Biochemist: The target is the PhzF family phenazine biosynthesis protein from Prauserella shujinwangii.

Target sequence: MTGQKTGVRLHTVDAFAAEPFRGNPAGVVLLDSPADPAWMQAVANELGHADTAFVVVSEEPKPLRWFTPVTEVSLCGHATLAATHVLGGRQVFATRSGELRRLGRTELAGEQASPRGGVVRMALRGDRVTISGQAVTVTAGQLLG

Starting binder: DTTIELPFPYVVARDPDGRRLVALPDILEETRDEDGNLVSAKIQVFVFRENDDGTFAQIETVPARMRVTDDELEERMTEVMLRVLAEIIERMQ

Folding the sequences together gives this model.
Amino acid sequence: MTGQKTGVRLHTVDAFAAEPFRGNPAGVVLLDSPADPAWMQAVANELGHADTAFVVVSEEPKPLRWFTPVTEVSLCGHATLAATHVLGGRQVFATRSGELRRLGRTELAGEQASPRGGVVRMALRGDRVTISGQAVTVTAGQLLG
Amino acid sequence: DTTIELPFPYVVARDPDGRRLVALPDILEETRDEDGNLVSAKIQVFVFRENDDGTFAQIETVPARMRVTDDELEERMTEVMLRVLAEIIERMQ
């Protein structure tokens, strides 16, 4: 079913970093339709050292899965931040661990960066937690295989 | 700046000054057996300390590895995070 030949969008992103080559690296693959898990694992393996987020952009909430080079993982915060950075705007993901939300500026008016300069910021909102940070796209292109 | 809302519960403790310390997990690796069952995980624990104005600043990121099954994942991460916070509090004293 998958193995698209017209190029699949691929980004590499450094999450929780203001500069390239810092923070936690992640791949972000944007899919127009669901992909075979074996293919996703092969892509993540090919990319090597980073966790890779696979997002199906044609659905809402957007399906999101994460793979290390060797296995799928249940949740990867830095790769989710990376995917949200690439997609921009307000995002809601469907995952095995439940829905994840990127909060827009209007939803977080008063959400504030810590003046202490940490790479990860956190806020408590009732019984839920938000994490904020910078991310930097390092490469952008297409996966041809 | 990008902000996400995590589905996992956080863990909270109080330091000697009465400030909240919060720990959050980020899964870096999972190892699964031939049947796809979870066997172990590597995580990083983000640790934040409450400021006077009620905001939080990151103070530490602590790596941890744990043997765990899918059914135990949340409980085991909670245990690891509590241990991390306890060790940090001990160093503050």

Structural biologist: All structures and changes in binding here are computed from modelled interfaces, not measured.

Biochemist: What does the swap E30R do to the binder?

Structural biologist: This candidate is predicted to bind far better and becomes the baseline. The binder's E30 rested against target V73, whereas arginine lies against T68 and forms a salt bridge with D51. Pairing a positive charge with that acidic target residue probably explains the gain, though several hydrogen bonds also rearrange.

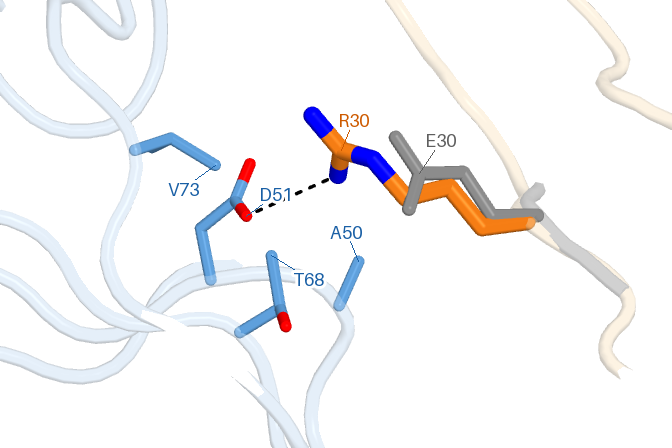
E30R near target D51, T68 and V73, with the old binder laid onto the new pose; the old side chain is gray, the new one orange and target residues blue. Each close-up shows one of several predicted models, with close polar atoms joined by dashes; some don't hold up in repeat predictions, and the text doesn't count them.

Biochemist: What about D1M with E5D, in the binder's first strand?

Structural biologist: Predicted binding is worse, so the baseline stays. Methionine adds contact with target S132 and Q134 but gives up the salt bridge to R121. The shorter aspartate keeps its bridge to target R128 and loses those to R101 and R125. Weaker charge pairing may be the cost, but the swaps aren't separated.

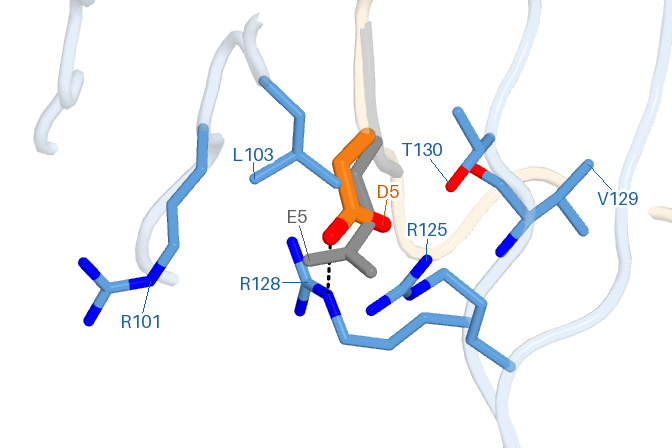
E5D with target R101, R125 and R128.

Biochemist: And D1M, E5D and L6M together?

Structural biologist: That too is predicted to bind worse than the baseline. The same salt bridges disappear. Binder M6 keeps leucine's contact with target L100 and its backbone hydrogen bonding to V129, and also reaches L75 and G77, yet the combination still falls short.

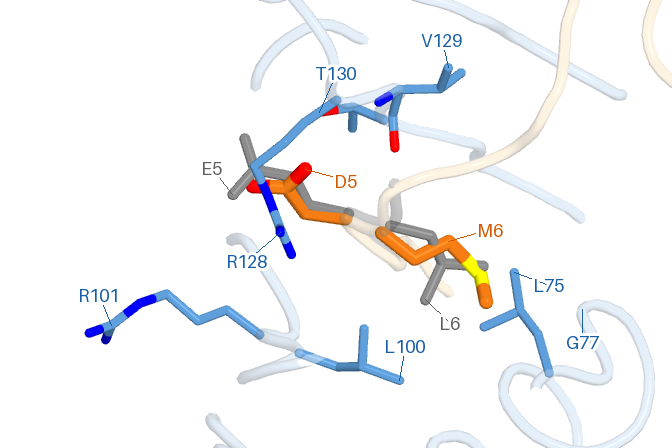
E5D and L6M with target L75, G77, L100 and R128.

Biochemist: How does T2N fare?

Structural biologist: The model predicts worse binding. Binder T2 sat against the target helix at L81 and T84. Asparagine trades T84 for H85 and adds a hydrogen bond to the G133 backbone. Threonine's branched shape, which favors strands, and its methyl group may suit this spot better than a polar amide.

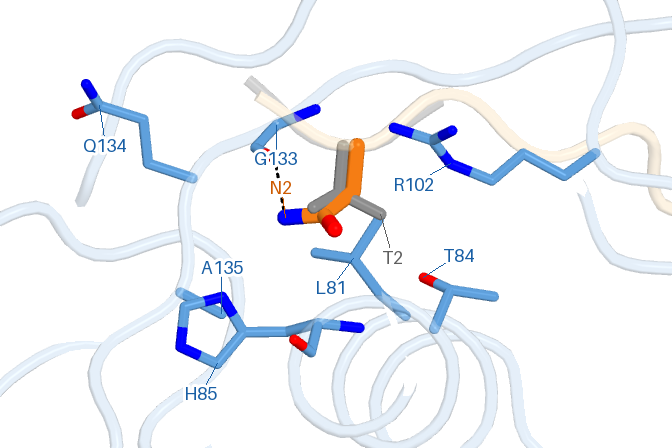
T2N with target L81, T84, H85 and G133.

Biochemist: What happens with D1M and F8M?

Structural biologist: Binding is predicted to be about the same, and neither swap is kept. Binder M1 again exchanges the bridge to target R121 for broader contact. In the loop after the first strand, M8 retains phenylalanine's contacts with target V129 and I131 but loses G77. So the R121 bridge looks dispensable, at least in this pairing.

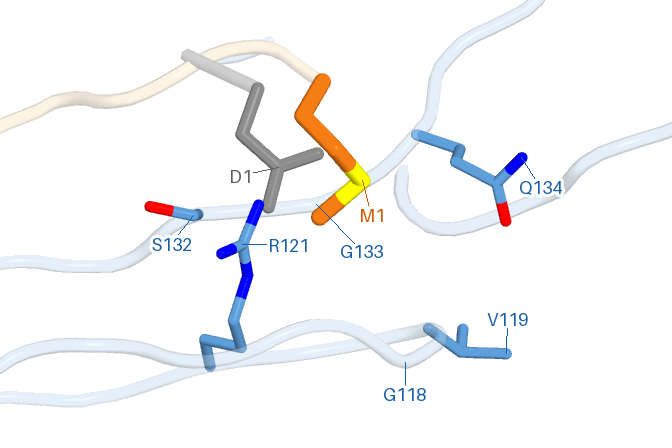
D1M with target R121, S132, G133 and Q134.

Biochemist: What about R20I with F46Y?

Structural biologist: This candidate is predicted to bind far worse, and the model cannot place it reliably. In the baseline, R20 in the binder's third strand only grazes target L124, while F46 in the fourth nestles against F16 and V120. A hydroxyl might fit that greasy patch poorly, but there are no new contacts to check, and either swap could be responsible.

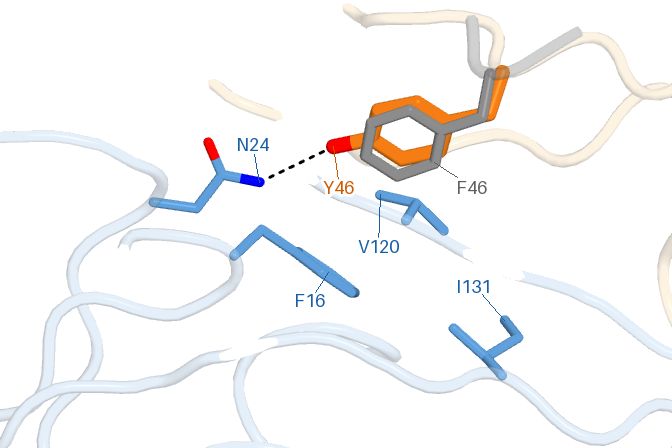
F46Y with target F16, N24, V120 and I131.

Biochemist: And D26N, L28T and T55M?

Structural biologist: Far worse binding is predicted here too, with no trustworthy arrangement of the complex. In the baseline, binder D26 touches target F16 and hydrogen-bonds to N24 and H78, L28 leans on N24, and T55 meets A113. The swaps remove a charge, shrink a hydrophobic side chain and enlarge a small one, and their effects can't be untangled.

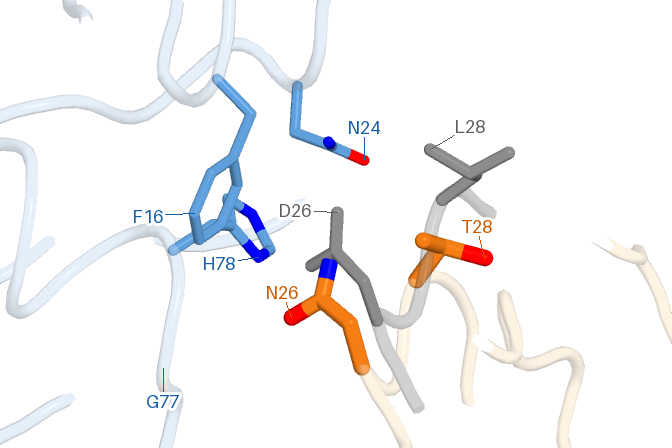
D26N and L28T with target F16, N24 and H78.

Biochemist: What does T55S do alone?

Structural biologist: It leaves predicted binding essentially unchanged, so the baseline stands. Losing a methyl group in the binder's fifth strand moves the contact from target A113 to Q112. That contact seems to matter little.

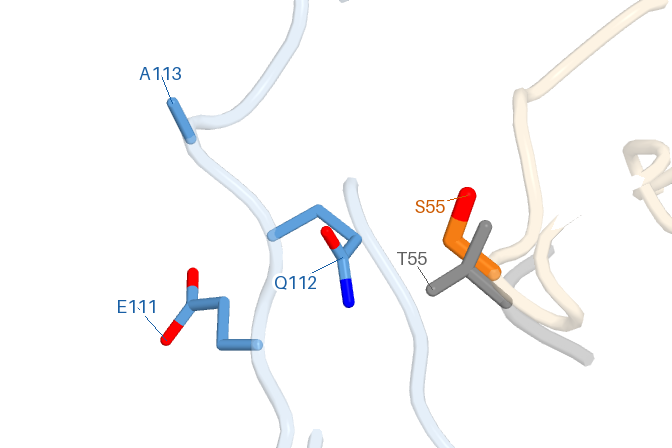
T55S with target Q112 and A113.

Biochemist: And L6I?

Structural biologist: It is predicted to bind about as well as the baseline and isn't adopted. Isoleucine touches target I131 where leucine touched L100, and the backbone pairing with V129 survives. One similarly sized hydrophobic residue can apparently stand in for the other.

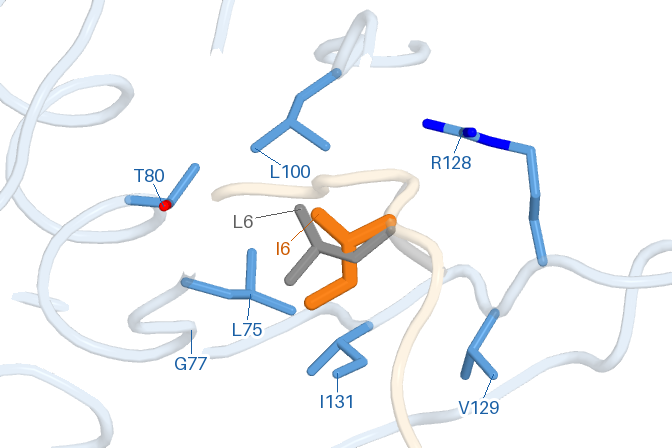
L6I with target L100, V129 and I131.

Biochemist: What about T55S combined with T78K?

Structural biologist: The pair is predicted to bind better, and both swaps join the baseline. Binder S55 gives up the contact with target A113, and position 78, in the binder's helix, has no consistent target contact before or after. Since T55S alone was neutral, T78K probably matters, but the contacts don't explain how.

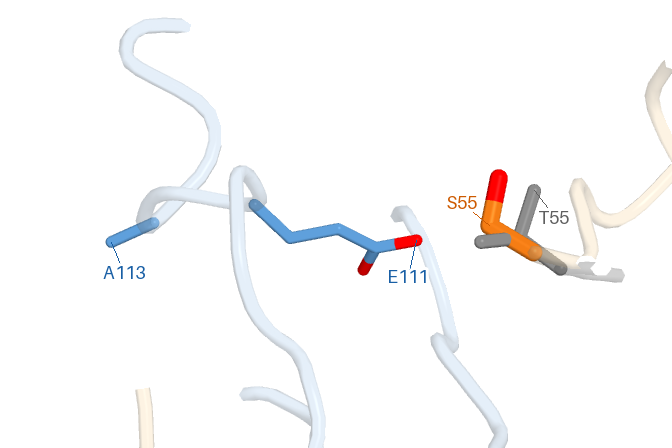
T55S with target E111 and A113.

Biochemist: How does L6S do?

Structural biologist: Its predicted binding is far worse. Serine preserves the backbone pairing with target V129 but loses leucine's contacts with L75 and L100. Strand pairing alone seems insufficient, and a small polar side chain probably leaves this hydrophobic space unfilled.

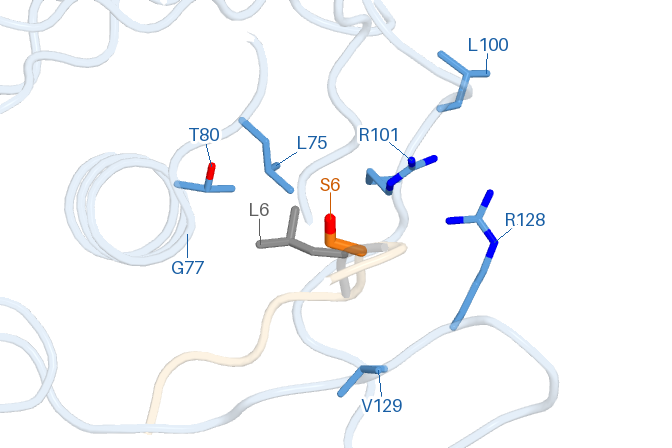
L6S with target L75, L100 and V129.

Biochemist: And R30P?

Structural biologist: The model expects it to bind far worse. Proline still touches target T68, but the salt bridge to D51 is gone. That fits the idea that the positive charge matters, although proline also lacks a backbone NH and may distort the binder's third strand.

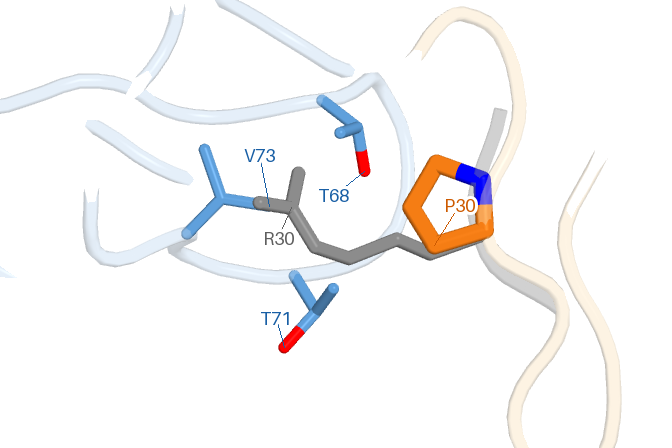
R30P with target T68, T71 and V73, the old binder laid onto the new pose.

Biochemist: What comes of I27S, in that same strand?

Structural biologist: This candidate is predicted to bind far worse. Binder I27 made a backbone hydrogen bond to target N24. Serine contacts C76 instead, and the binder shifts on the target, with L6 leaving target L75. Since the original bond came from the backbone, isoleucine's side chain may help indirectly, by holding the strand in shape.

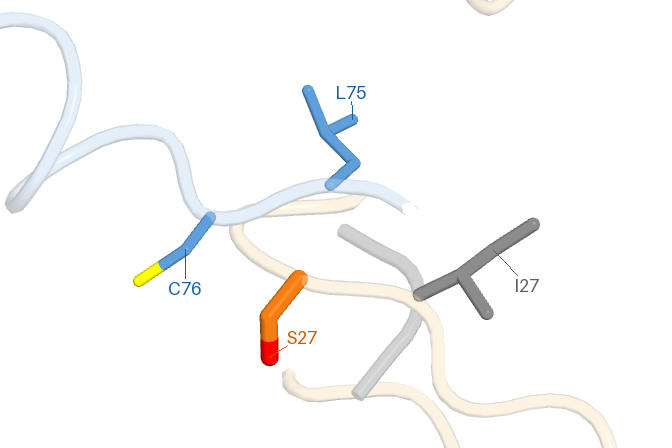
I27S with target L75 and C76, the old binder laid onto the new pose.

Biochemist: What about F8M with D26L?

Structural biologist: Predicted binding comes out far worse. Binder M8 loses target G77, as before. L26 touches target F16, N24 and H78 but cannot make aspartate's hydrogen bond to N24. F8M was tolerated alongside D1M, so suspicion falls on putting leucine among polar partners, though that swap isn't isolated.

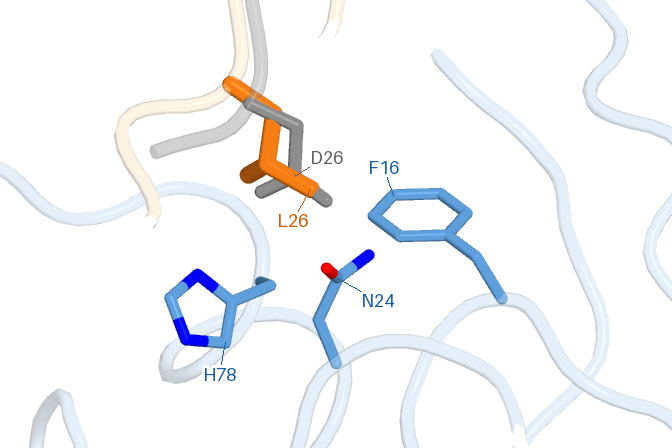
D26L with target F16, N24 and H78.

Biochemist: And L6M, F46N and Q58L?

Structural biologist: Together they are predicted to bind far worse. The binder moves, and M6 lies against target G77, V129 and I131 instead of L75 and L100. N46 loses the aromatic ring's contacts with target F16 and V120. L58 only brushes target G118, whereas glutamine hydrogen-bonded to the V120 backbone. Losing both holds on V120 is a plausible cause.

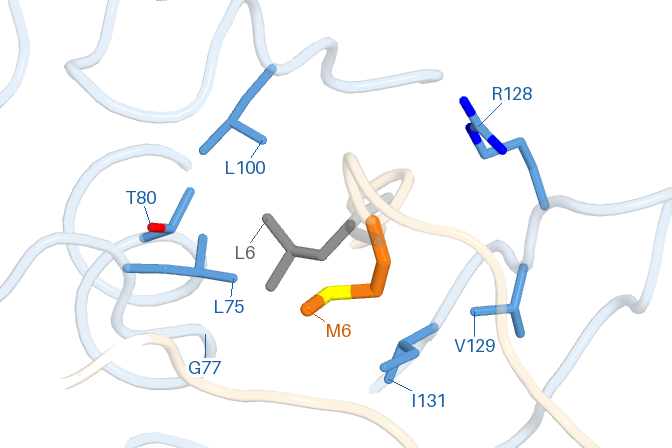
L6M with target L75, G77, L100, V129 and I131.

Biochemist: What about E5D, L6M and F56Y?

Structural biologist: This candidate is predicted to bind better, and all three swaps enter the baseline. Binder D5 keeps the bridge to target R128, adds one to R125 and pairs its backbone with A109. M6 keeps target L75 and exchanges L100 for G77 and L108. Y56, in the fifth strand, retains target M122 but loses L124, while binder Y10 gains a hydrogen bond to the target's G126 backbone. No single swap can take the credit. E5D and L6M also appeared in a candidate with worse predicted binding, so context seems to matter.

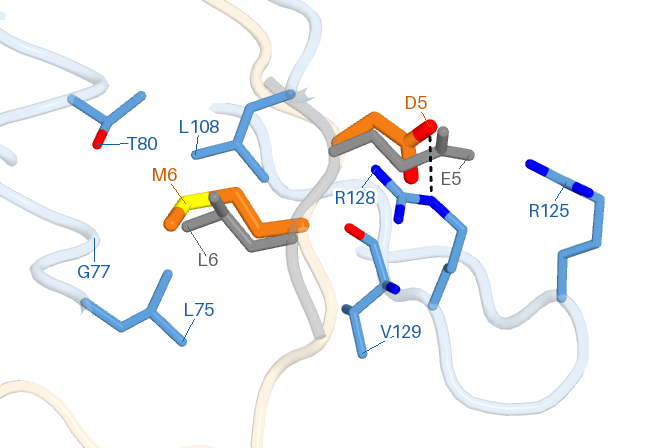
E5D and L6M with target L75, G77, L108, R125 and R128.

Biochemist: How do P7R and Y10T fare, in the binder's loop?

Structural biologist: The prediction is for far worse binding. Proline made only glancing contacts. Arginine bridges to target D127 but brings its positive charge close to R128. Threonine hardly reaches target V129, where tyrosine covered L124 and V129 and hydrogen-bonded to G126. Both repulsion and lost hydrophobic contact could contribute.

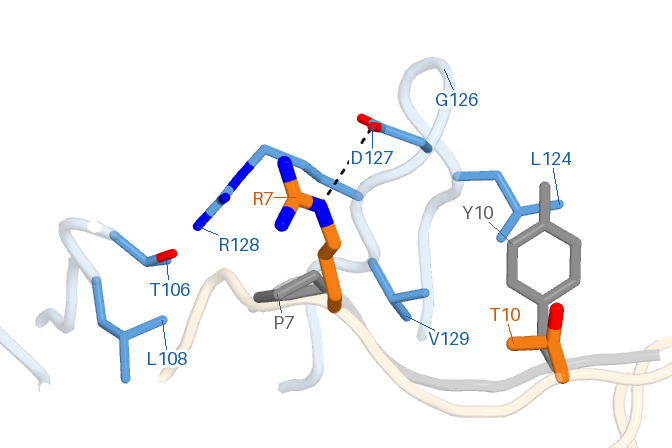
P7R and Y10T with target L124, G126, D127, R128 and V129.

Biochemist: And P7A, R32F and F46R?

Structural biologist: They are predicted to bind far worse. Binder A7, like proline, only skims the target, and F32 adds target T71 to the existing V70 contact. R46 keeps target F16 but loses V120 and I131. A charge in that hydrophobic patch is a likely problem, though the other swaps may share the blame.

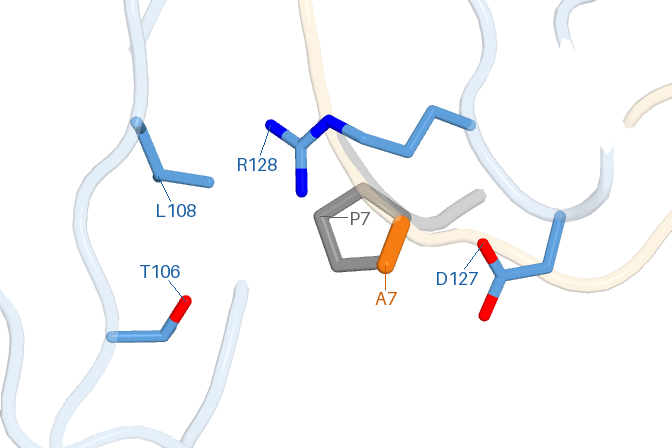
P7A with target T106, L108, D127 and R128.

Biochemist: What about I4M, M6D and D26E?

Structural biologist: The model predicts far worse binding and finds no dependable placement. In the baseline, binder I4 fits among target G77, T80, L81 and I131, M6 lies against L75, G77 and L108, and D26 hydrogen-bonds to N24 and H78. Aspartate at position 6 would put a charge where even serine seemed unwelcome, but all three swaps alter contact residues.

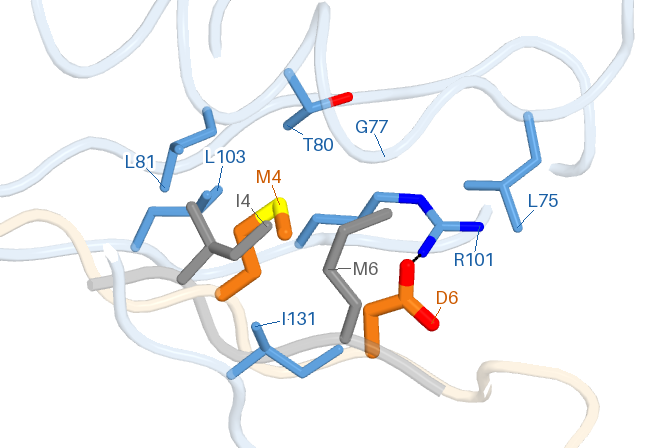
I4M and M6D with target L75, G77, T80, L81 and I131.

Biochemist: Which design is best overall?

Structural biologist: The one carrying E5D, L6M, E30R, T55S, F56Y and T78K. It is predicted to bind far better than the starting binder, with a confidently modelled interface.

Its sequence: DTTIDMPFPYVVARDPDGRRLVALPDILERTRDEDGNLVSAKIQVFVFRENDDGSYAQIETVPARMRVTDDELEERMKEVMLRVLAEIIERMQ

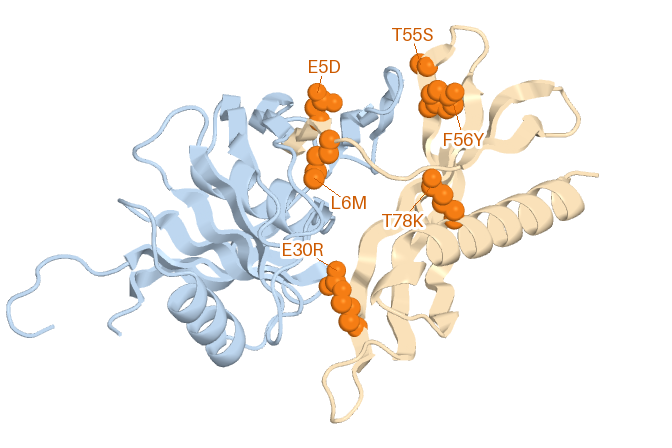
The whole final complex, with the target pale blue, the binder pale orange and side chains that differ from the start as orange spheres.

Biochemist: What does this target want from a binder?

Structural biologist: The predictions favor a first strand that pairs its backbone with target V129, I131 and G133. Along it, they favor threonine at binder position 2, an acid at 5 facing target R125 and R128, and a sizeable hydrophobic residue at 6, whether leucine, isoleucine or methionine. In the third strand, they favor isoleucine at 27 and arginine at 30, opposite target D51.

Other preferences are less certain because the swaps came in groups. These are binder I4 against the target helix, Y10 over target L124 and V129, D26 bonding to target N24 and H78, F46 against target F16 and V120, and Q58 at the target's V120 backbone. Binder positions 1, 8 and 55 look more forgiving.

The predictions argue against asparagine at binder position 2, serine at 6 or 27 and proline at 30. More tentatively, they discourage polar or charged groups at 46, replacing the aspartate at 26, and placing a positive charge beside target R128.